The target is a serine/threonine protein kinase from a Polyangiaceae bacterium.

Target sequence: MNRLAFLLLAPLAILTGCTHDPAIATPDDFAELDGGDHHAYRATNASGVVVGVRSEKNDPKGNLDFWSQALANKLEKGGYKKVGSDLVTTSAGVQGRRLKYEIDKSGRTSEYWITIFVTAKDVVVVEAGGDSAFFDEKTEKQVDQAIKSLELG

Starting nanobody, numbered sequentially: QVQLQESGGGLVQAGGSLRLSCAASGRTDSIDFMAWFRQTPGKEREFVAAIFLSSGALLYADSVKGRLTISRGNAKNTVSLQMNVLKPDDTAVYYCAAIQLDDFGQTFYWGQGTQVTVSS

Folding the sequences together gives this model.
Amino acid sequence: MNRLAFLLLAPLAILTGCTHDPAIATPDDFAELDGGDHHAYRATNASGVVVGVRSEKNDPKGNLDFWSQALANKLEKGGYKKVGSDLVTTSAGVQGRRLKYEIDKSGRTSEYWITIFVTAKDVVVVEAGGDSAFFDEKTEKQVDQAIKSLELG
Amino acid sequence: QVQLQESGGGLVQAGGSLRLSCAASGRTDSIDFMAWFRQTPGKEREFVAAIFLSSGALLYADSVKGRLTISRGNAKNTVSLQMNVLKPDDTAVYYCAAIQLDDFGQTFYWGQGTQVTVSS
């Protein structure tokens, strides 16, 4: 079980003192995991699809386009292939950019979604990933609902 | 190591124009982005414009769209910021940045900054 490796992608910066506790609602069929060093929240389903939330300081202060492009370029240098992009508005009215990727490792294709939200002080990302075979339409809807439930603390 | 040299700052009246330039030297083969940030006294350094060197993608802060234009300079690893219709709110120290992306995050290299002052 190495699906968690997809959510350990290095953050925008190595941060200390980032103290925000963003939260999402745990989707149906997902169970919350014990915390990781880099995520305020993680959960997984029985097929090993993981959803997680992490945050970093917005320093130097950038906007949504800047941080989204920086993350996109980093993922693409790492071999991730972009398969989609859209804007997402949370139920609290916060707009973010969702980037959808696939990566092939050892003959297996995995999905990776990263949704970026930028405030004056923070860059918050909601990550989701898993084997493409298990990241089906139902799972995508559950992940979408989790992303849209984000509260920025 | 990457070194950055800005030029082109100065004093200008509102509605005027300036062109800033920035040249990167040293280990420039790994630079992914070049960007301009600006800082007023007592505030955080903030994003103005960026160019992704391999694709040519251009990004702007909302407050500067249509007035400021980032472009490649004539020399390799050189960028320019054409600043038109300048407002007193554009008064700041403008910093050139070069950004290297790697597996562990982003490394920002900064110039020393060039002062832009827009008088009303």

All structures and effects on binding described here are computed, and should be read as plausible estimates rather than measurements.

## Variant 1: D32F+L59Y+D102I

In the starting nanobody, which serves as the reference, D32 (CDR1) forms a salt bridge with target K77, L59 (CDR2) lies against target D65 and Q69, and D102 (CDR3) grazes target K74. Against the target, D32F+L59Y+D102I makes for a much worse predicted binder. No reliable bound arrangement emerges, and the variant is dropped. Losing the salt bridge may contribute, but the replacements cannot be separated.

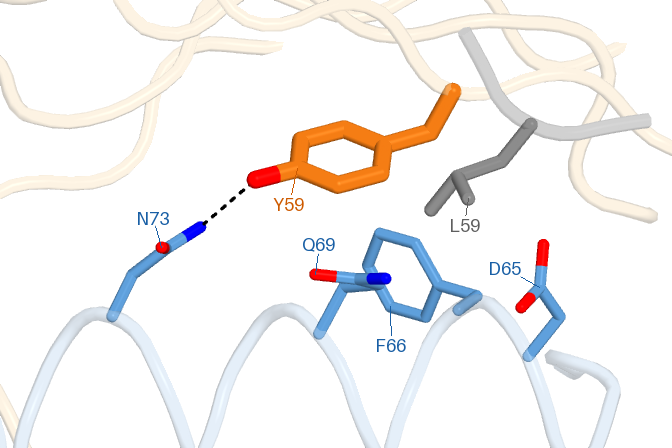
L59Y near target D65, F66, Q69 and N73, with the old side chain in gray, the new one in orange and target residues in blue. Throughout, dashed lines are the polar contacts of just the one model drawn; only those that persist from model to model count as bonds in the text.

## Variant 2: F33H+D102T+D103I

F33 in CDR1 rests on target A70, while D102 and D103 in CDR3 only brush target K74. The F33H+D102T+D103I variant is predicted to bind far less strongly and is set aside. It cannot be placed on the target with confidence, so no contacts explain the loss.

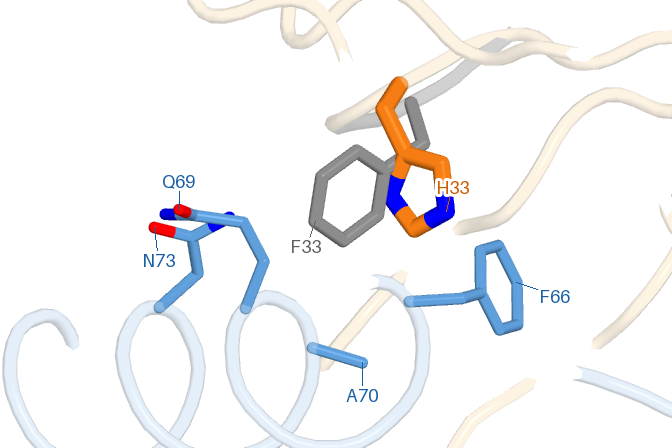
F33H, overlaid on the reference pose, near target F66, Q69, A70 and N73.

## Variant 3: A50I+F52Y+L101F

In CDR2, A50 meets target F66 and F52 meets target N73; in CDR3, L101 lies against target K74. For the A50I+F52Y+L101F variant, the predicted strength of binding shrinks sharply, and the reference stands. The variant's position on the target is uncertain. All three replacements add bulk at existing contacts, so crowding is a possible cause.

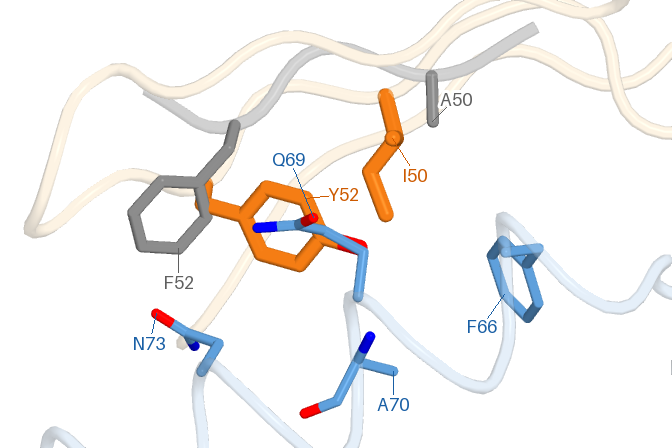
F52Y and A50I beside target F66, Q69, A70 and N73.

## Variant 4: L101T

Threonine replaces L101, the CDR3 leucine that leans on target K74. The computed consequence of L101T is that binding improves greatly, and this variant becomes the reference. T101 keeps the contact with K74 and also reaches target K77. A small, polar side chain probably suits this lysine-bearing stretch of helix better than a larger hydrocarbon.

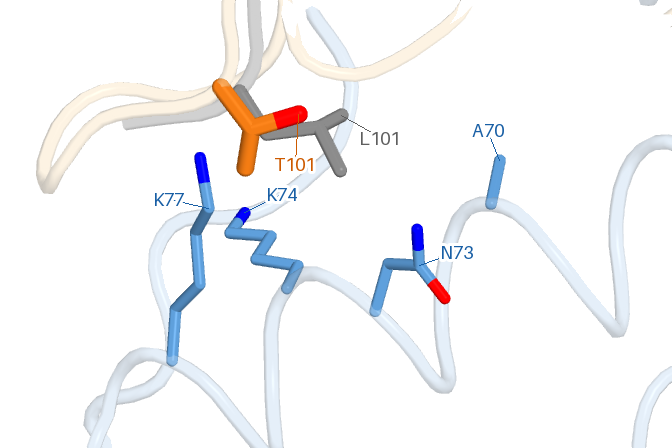
L101T among target A70, N73, K74 and K77.

## Variant 5: Q106I

Q106 in CDR3 hydrogen-bonds to the backbone of target A70. Q106I is predicted to make a better binder, and it joins L101T in the reference. I106 makes a nonpolar contact with A70, which binder F52 ceases to touch, while T101 gains hydrogen bonds to target N73 and, through backbone, to K77. The benefit may come both from covering alanine's methyl group and from a resettling of the loop.

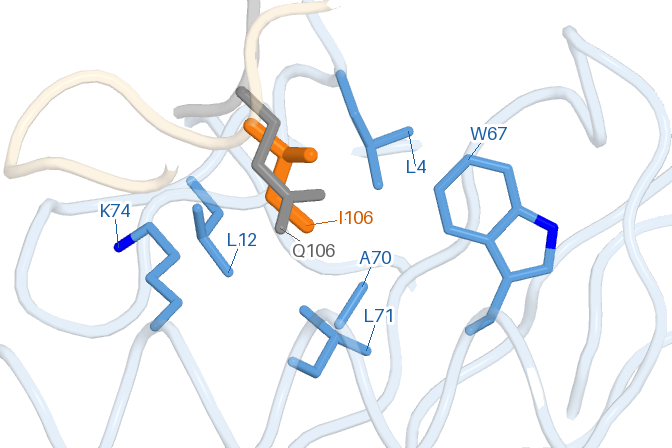
Q106I with target W67, A70, L71 and K74.

## Variant 6: D103I

D103 in CDR3 has only a glancing contact with target K74. The D103I variant is expected to bind about as strongly as the reference and is not kept. Isoleucine is just as peripheral, suggesting that the aspartate's charge contributes little despite the nearby lysine.

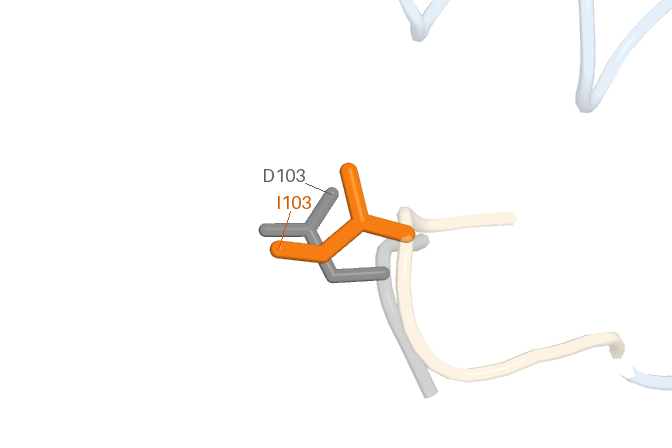
D103I, with no target residue close enough to be drawn.

## Variant 7: F108Y

F108 in CDR3 sits against a hydrophobic patch formed by target P60, F66 and W67. For the F108Y variant, the modelled strength of binding falls steeply, so phenylalanine stays. Y108 retains only P60, and binder I106 loses its contact with target A70. The added hydroxyl is probably hard to accommodate among these rings, since burying a polar group without a partner is costly.

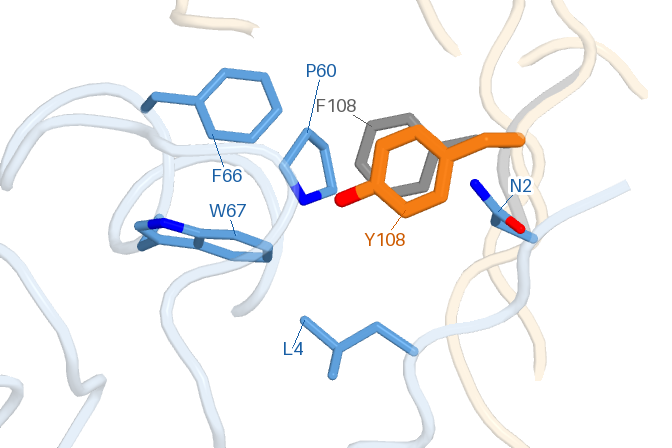
F108Y near target P60, F66 and W67.

## Variant 8: D32I+I106W+T107W

D32 touches target N73 and pairs with target K77, I106 covers target A70, and T107 in CDR3 has no stable contact. The expected consequence of D32I+I106W+T107W is that binding worsens greatly, and the reference is retained.

W106 spreads over target A70, L71 and K74, binder E44 gains a salt bridge with target K61, and F52 returns to A70. However, I32 only skims the helix, and both the K77 salt bridge and the T101 hydrogen bonds disappear. These polar losses plausibly outweigh the gains, though no single replacement can be blamed.

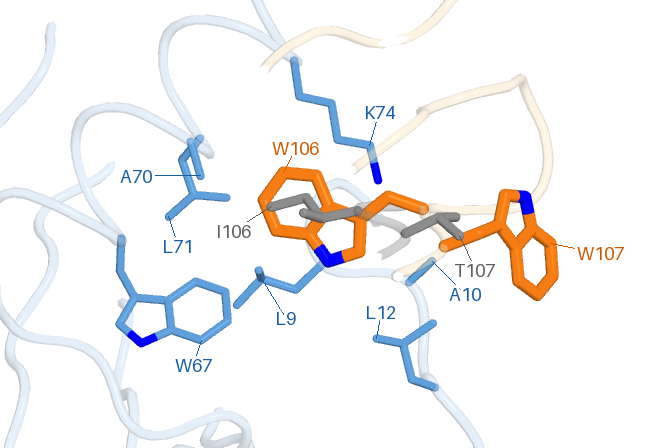
I106W and T107W with target W67, A70, L71 and K74.

## Variant 9: D102G

D102 lies at the edge of the interface, just within reach of target K74. Against the target, D102G makes for an essentially unchanged binder in the prediction, and it is not carried forward. Glycine keeps the same faint contact, so this side chain appears dispensable.

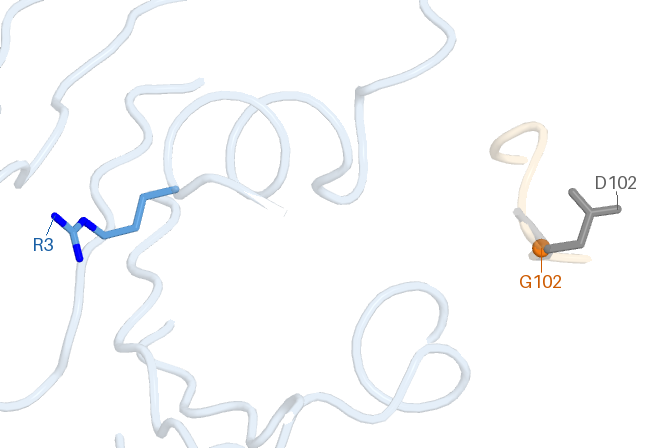
D102G near target R3.

## Variant 10: S30H+F33Y+Y109K

In CDR1, S30 grazes target K77 and F33 lies on target F66 and A70; Y109 in CDR3 has no lasting contact. The S30H+F33Y+Y109K variant is computed to bind about as strongly as the reference, which stays. Y33 preserves both contacts, while H30 and K109 have no consistent partner. Position 33 seems to accept a hydroxyl more readily than position 108.

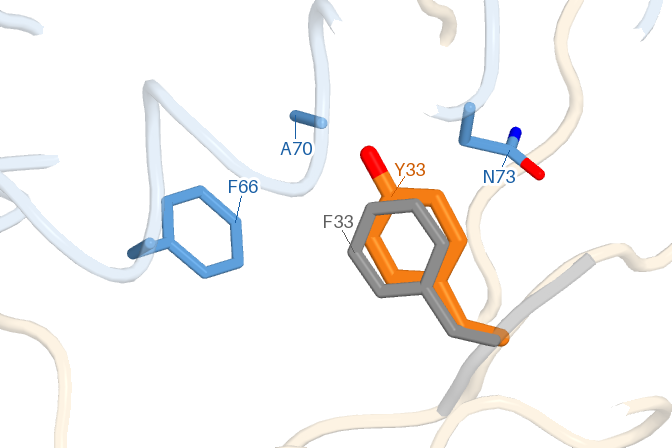
F33Y beside target F66, A70 and N73.

## Variant 11: D103L+T107S+F108I

Within CDR3, D103 brushes target K74, T107 has no regular partner, and F108 engages target P60, F66 and W67. For the D103L+T107S+F108I variant, predicted binding strength shrinks greatly, and the replacements are discarded. L103 reaches target G78 and S107 remains unengaged, but I108 keeps only P60. F108Y loses the same aromatic partners, which points to position 108 as the likely cause without isolating it.

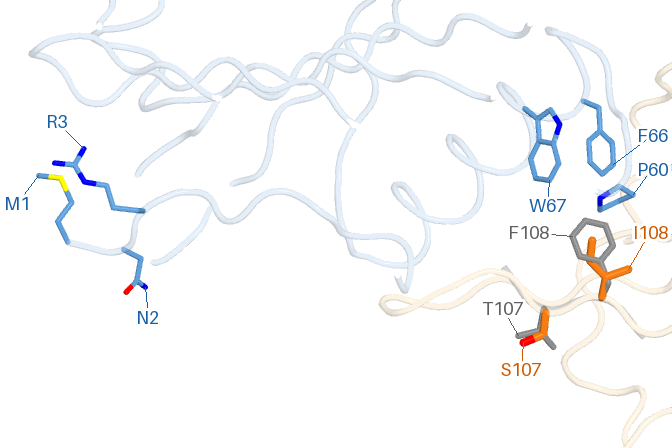
F108I and T107S with target P60, F66 and W67.

## Variant 12: D103N

D103, marginally in contact with target K74, is replaced by its neutral amide counterpart. With D103N, binding is predicted to hold roughly level, and the reference is unchanged. N103 lightly touches target K74 and G78. As with D103I, the charge appears to matter little.

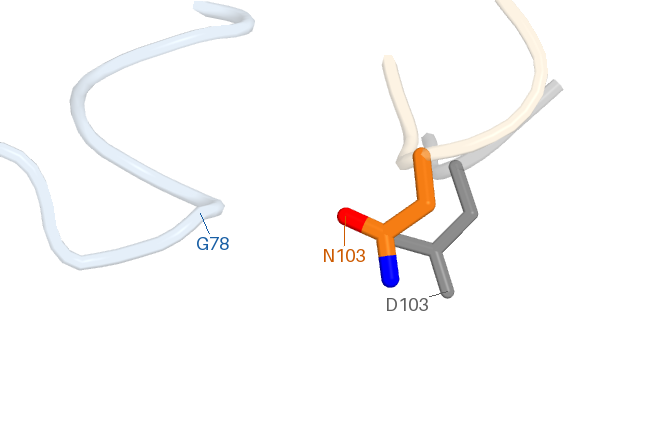
D103N near target G78.

## Variant 13: D102Q+F108Y+Y109P

Of these CDR3 residues, D102 skims target K74, F108 rests on target P60, F66 and W67, and Y109 lacks a stable contact. D102Q+F108Y+Y109P makes for a far worse predicted binder and is rejected. No dependable complex is obtained. F108Y is already unfavorable alone, and proline may further distort the backbone beside it.

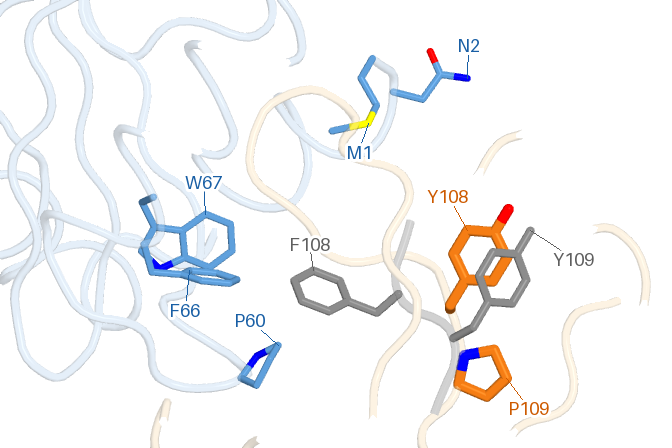
F108Y and Y109P near target P60, F66 and W67.

## Variant 14: F33M+L59F+F104Y

F33 contacts target F66 and A70, L59 contacts target D65 and Q69, and F104 in CDR3 has no persistent partner. The F33M+L59F+F104Y variant is predicted to bind less strongly and is not adopted. M33 keeps F66 but trades A70 for Q69, F59 retains the leucine's partners, and Y104 grazes target K74. Binder D32 also gains a hydrogen bond to target N73. Losing the ring at position 33 may explain the decline, although the other replacements could contribute.

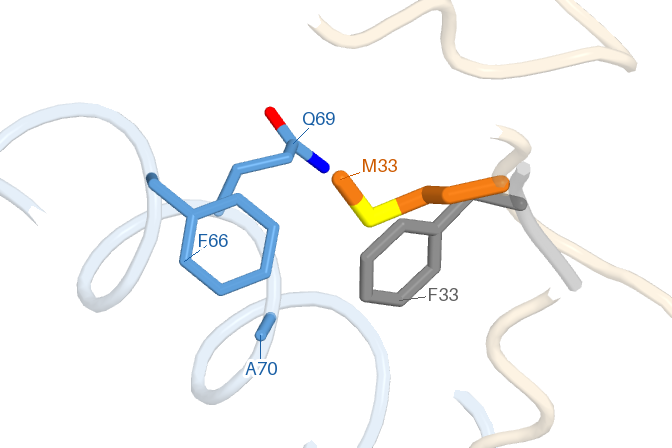
F33M beside target F66, Q69 and A70.

## Variant 15: L59P+F104I+I106F

L59 lies along target D65 and Q69, F104 makes no stable contact, and I106 rests on target A70. For the L59P+F104I+I106F variant, the predicted strength of binding grows, and it becomes the reference.

F106 spans target W67, A70, L71 and K74, while binder F108 gives up W67. P59 meets target D65 and F66, and I104 only brushes K74. Elsewhere, binder F52 regains A70, A57 reaches target Q69, and framework K65 forms a salt bridge with target D65. Broader hydrophobic coverage by F106 and a closer fit of CDR2 are both plausible reasons, but their shares are unresolved.

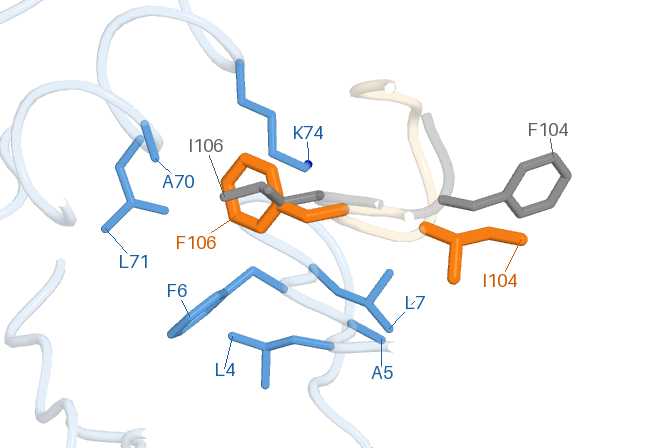
I106F and F104I with target A70, L71 and K74.

## What the predictions favor

The best design overall is L59P+L101T+F104I+Q106F, which is predicted to bind far better than the starting nanobody.

Final sequence: QVQLQESGGGLVQAGGSLRLSCAASGRTDSIDFMAWFRQTPGKEREFVAAIFLSSGALPYADSVKGRLTISRGNAKNTVSLQMNVLKPDDTAVYYCAAIQTDDIGFTFYWGQGTQVTVSS

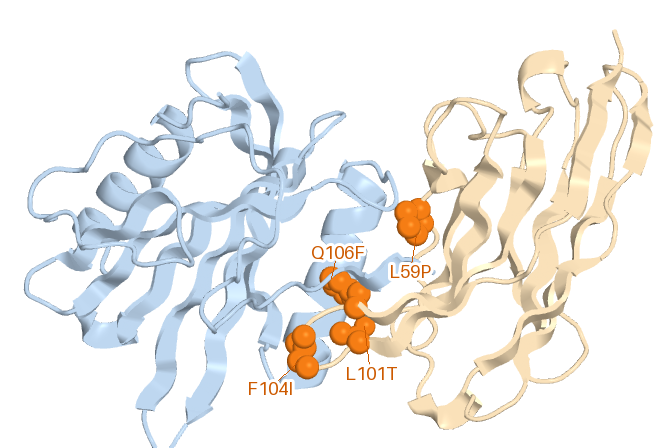
The final complex, with the target in pale blue, the binder in pale orange and side chains that differ from the start as orange spheres.

The predictions favor a largely aromatic surface over target P60 and F66, supplied by binder F37, F47, F108 and W110, with the small A50 alongside. Position 108 does best as phenylalanine. Along the target helix, they favor a ring at binder position 33 (phenylalanine or tyrosine) and a hydrophobic residue at 106, where isoleucine helps alone and phenylalanine does well together with P59 and I104.

Around target N73 and K77, the preference turns polar: a small hydrogen-bonding threonine at binder position 101 and, probably, an acidic residue at 32. Framework contacts complete the site, including a backbone hydrogen bond from F47 to target K61 and the salt bridge from K65 to target D65. Binder positions 102 and 103 tolerate each single replacement tried, without evident gain.

The clearest replacement to avoid is F108Y. On the weaker evidence of combined replacements, the predictions also disfavor removing the ring at 108, placing histidine or methionine at 33, making 32 hydrophobic, and enlarging 50, 52 and 101 together.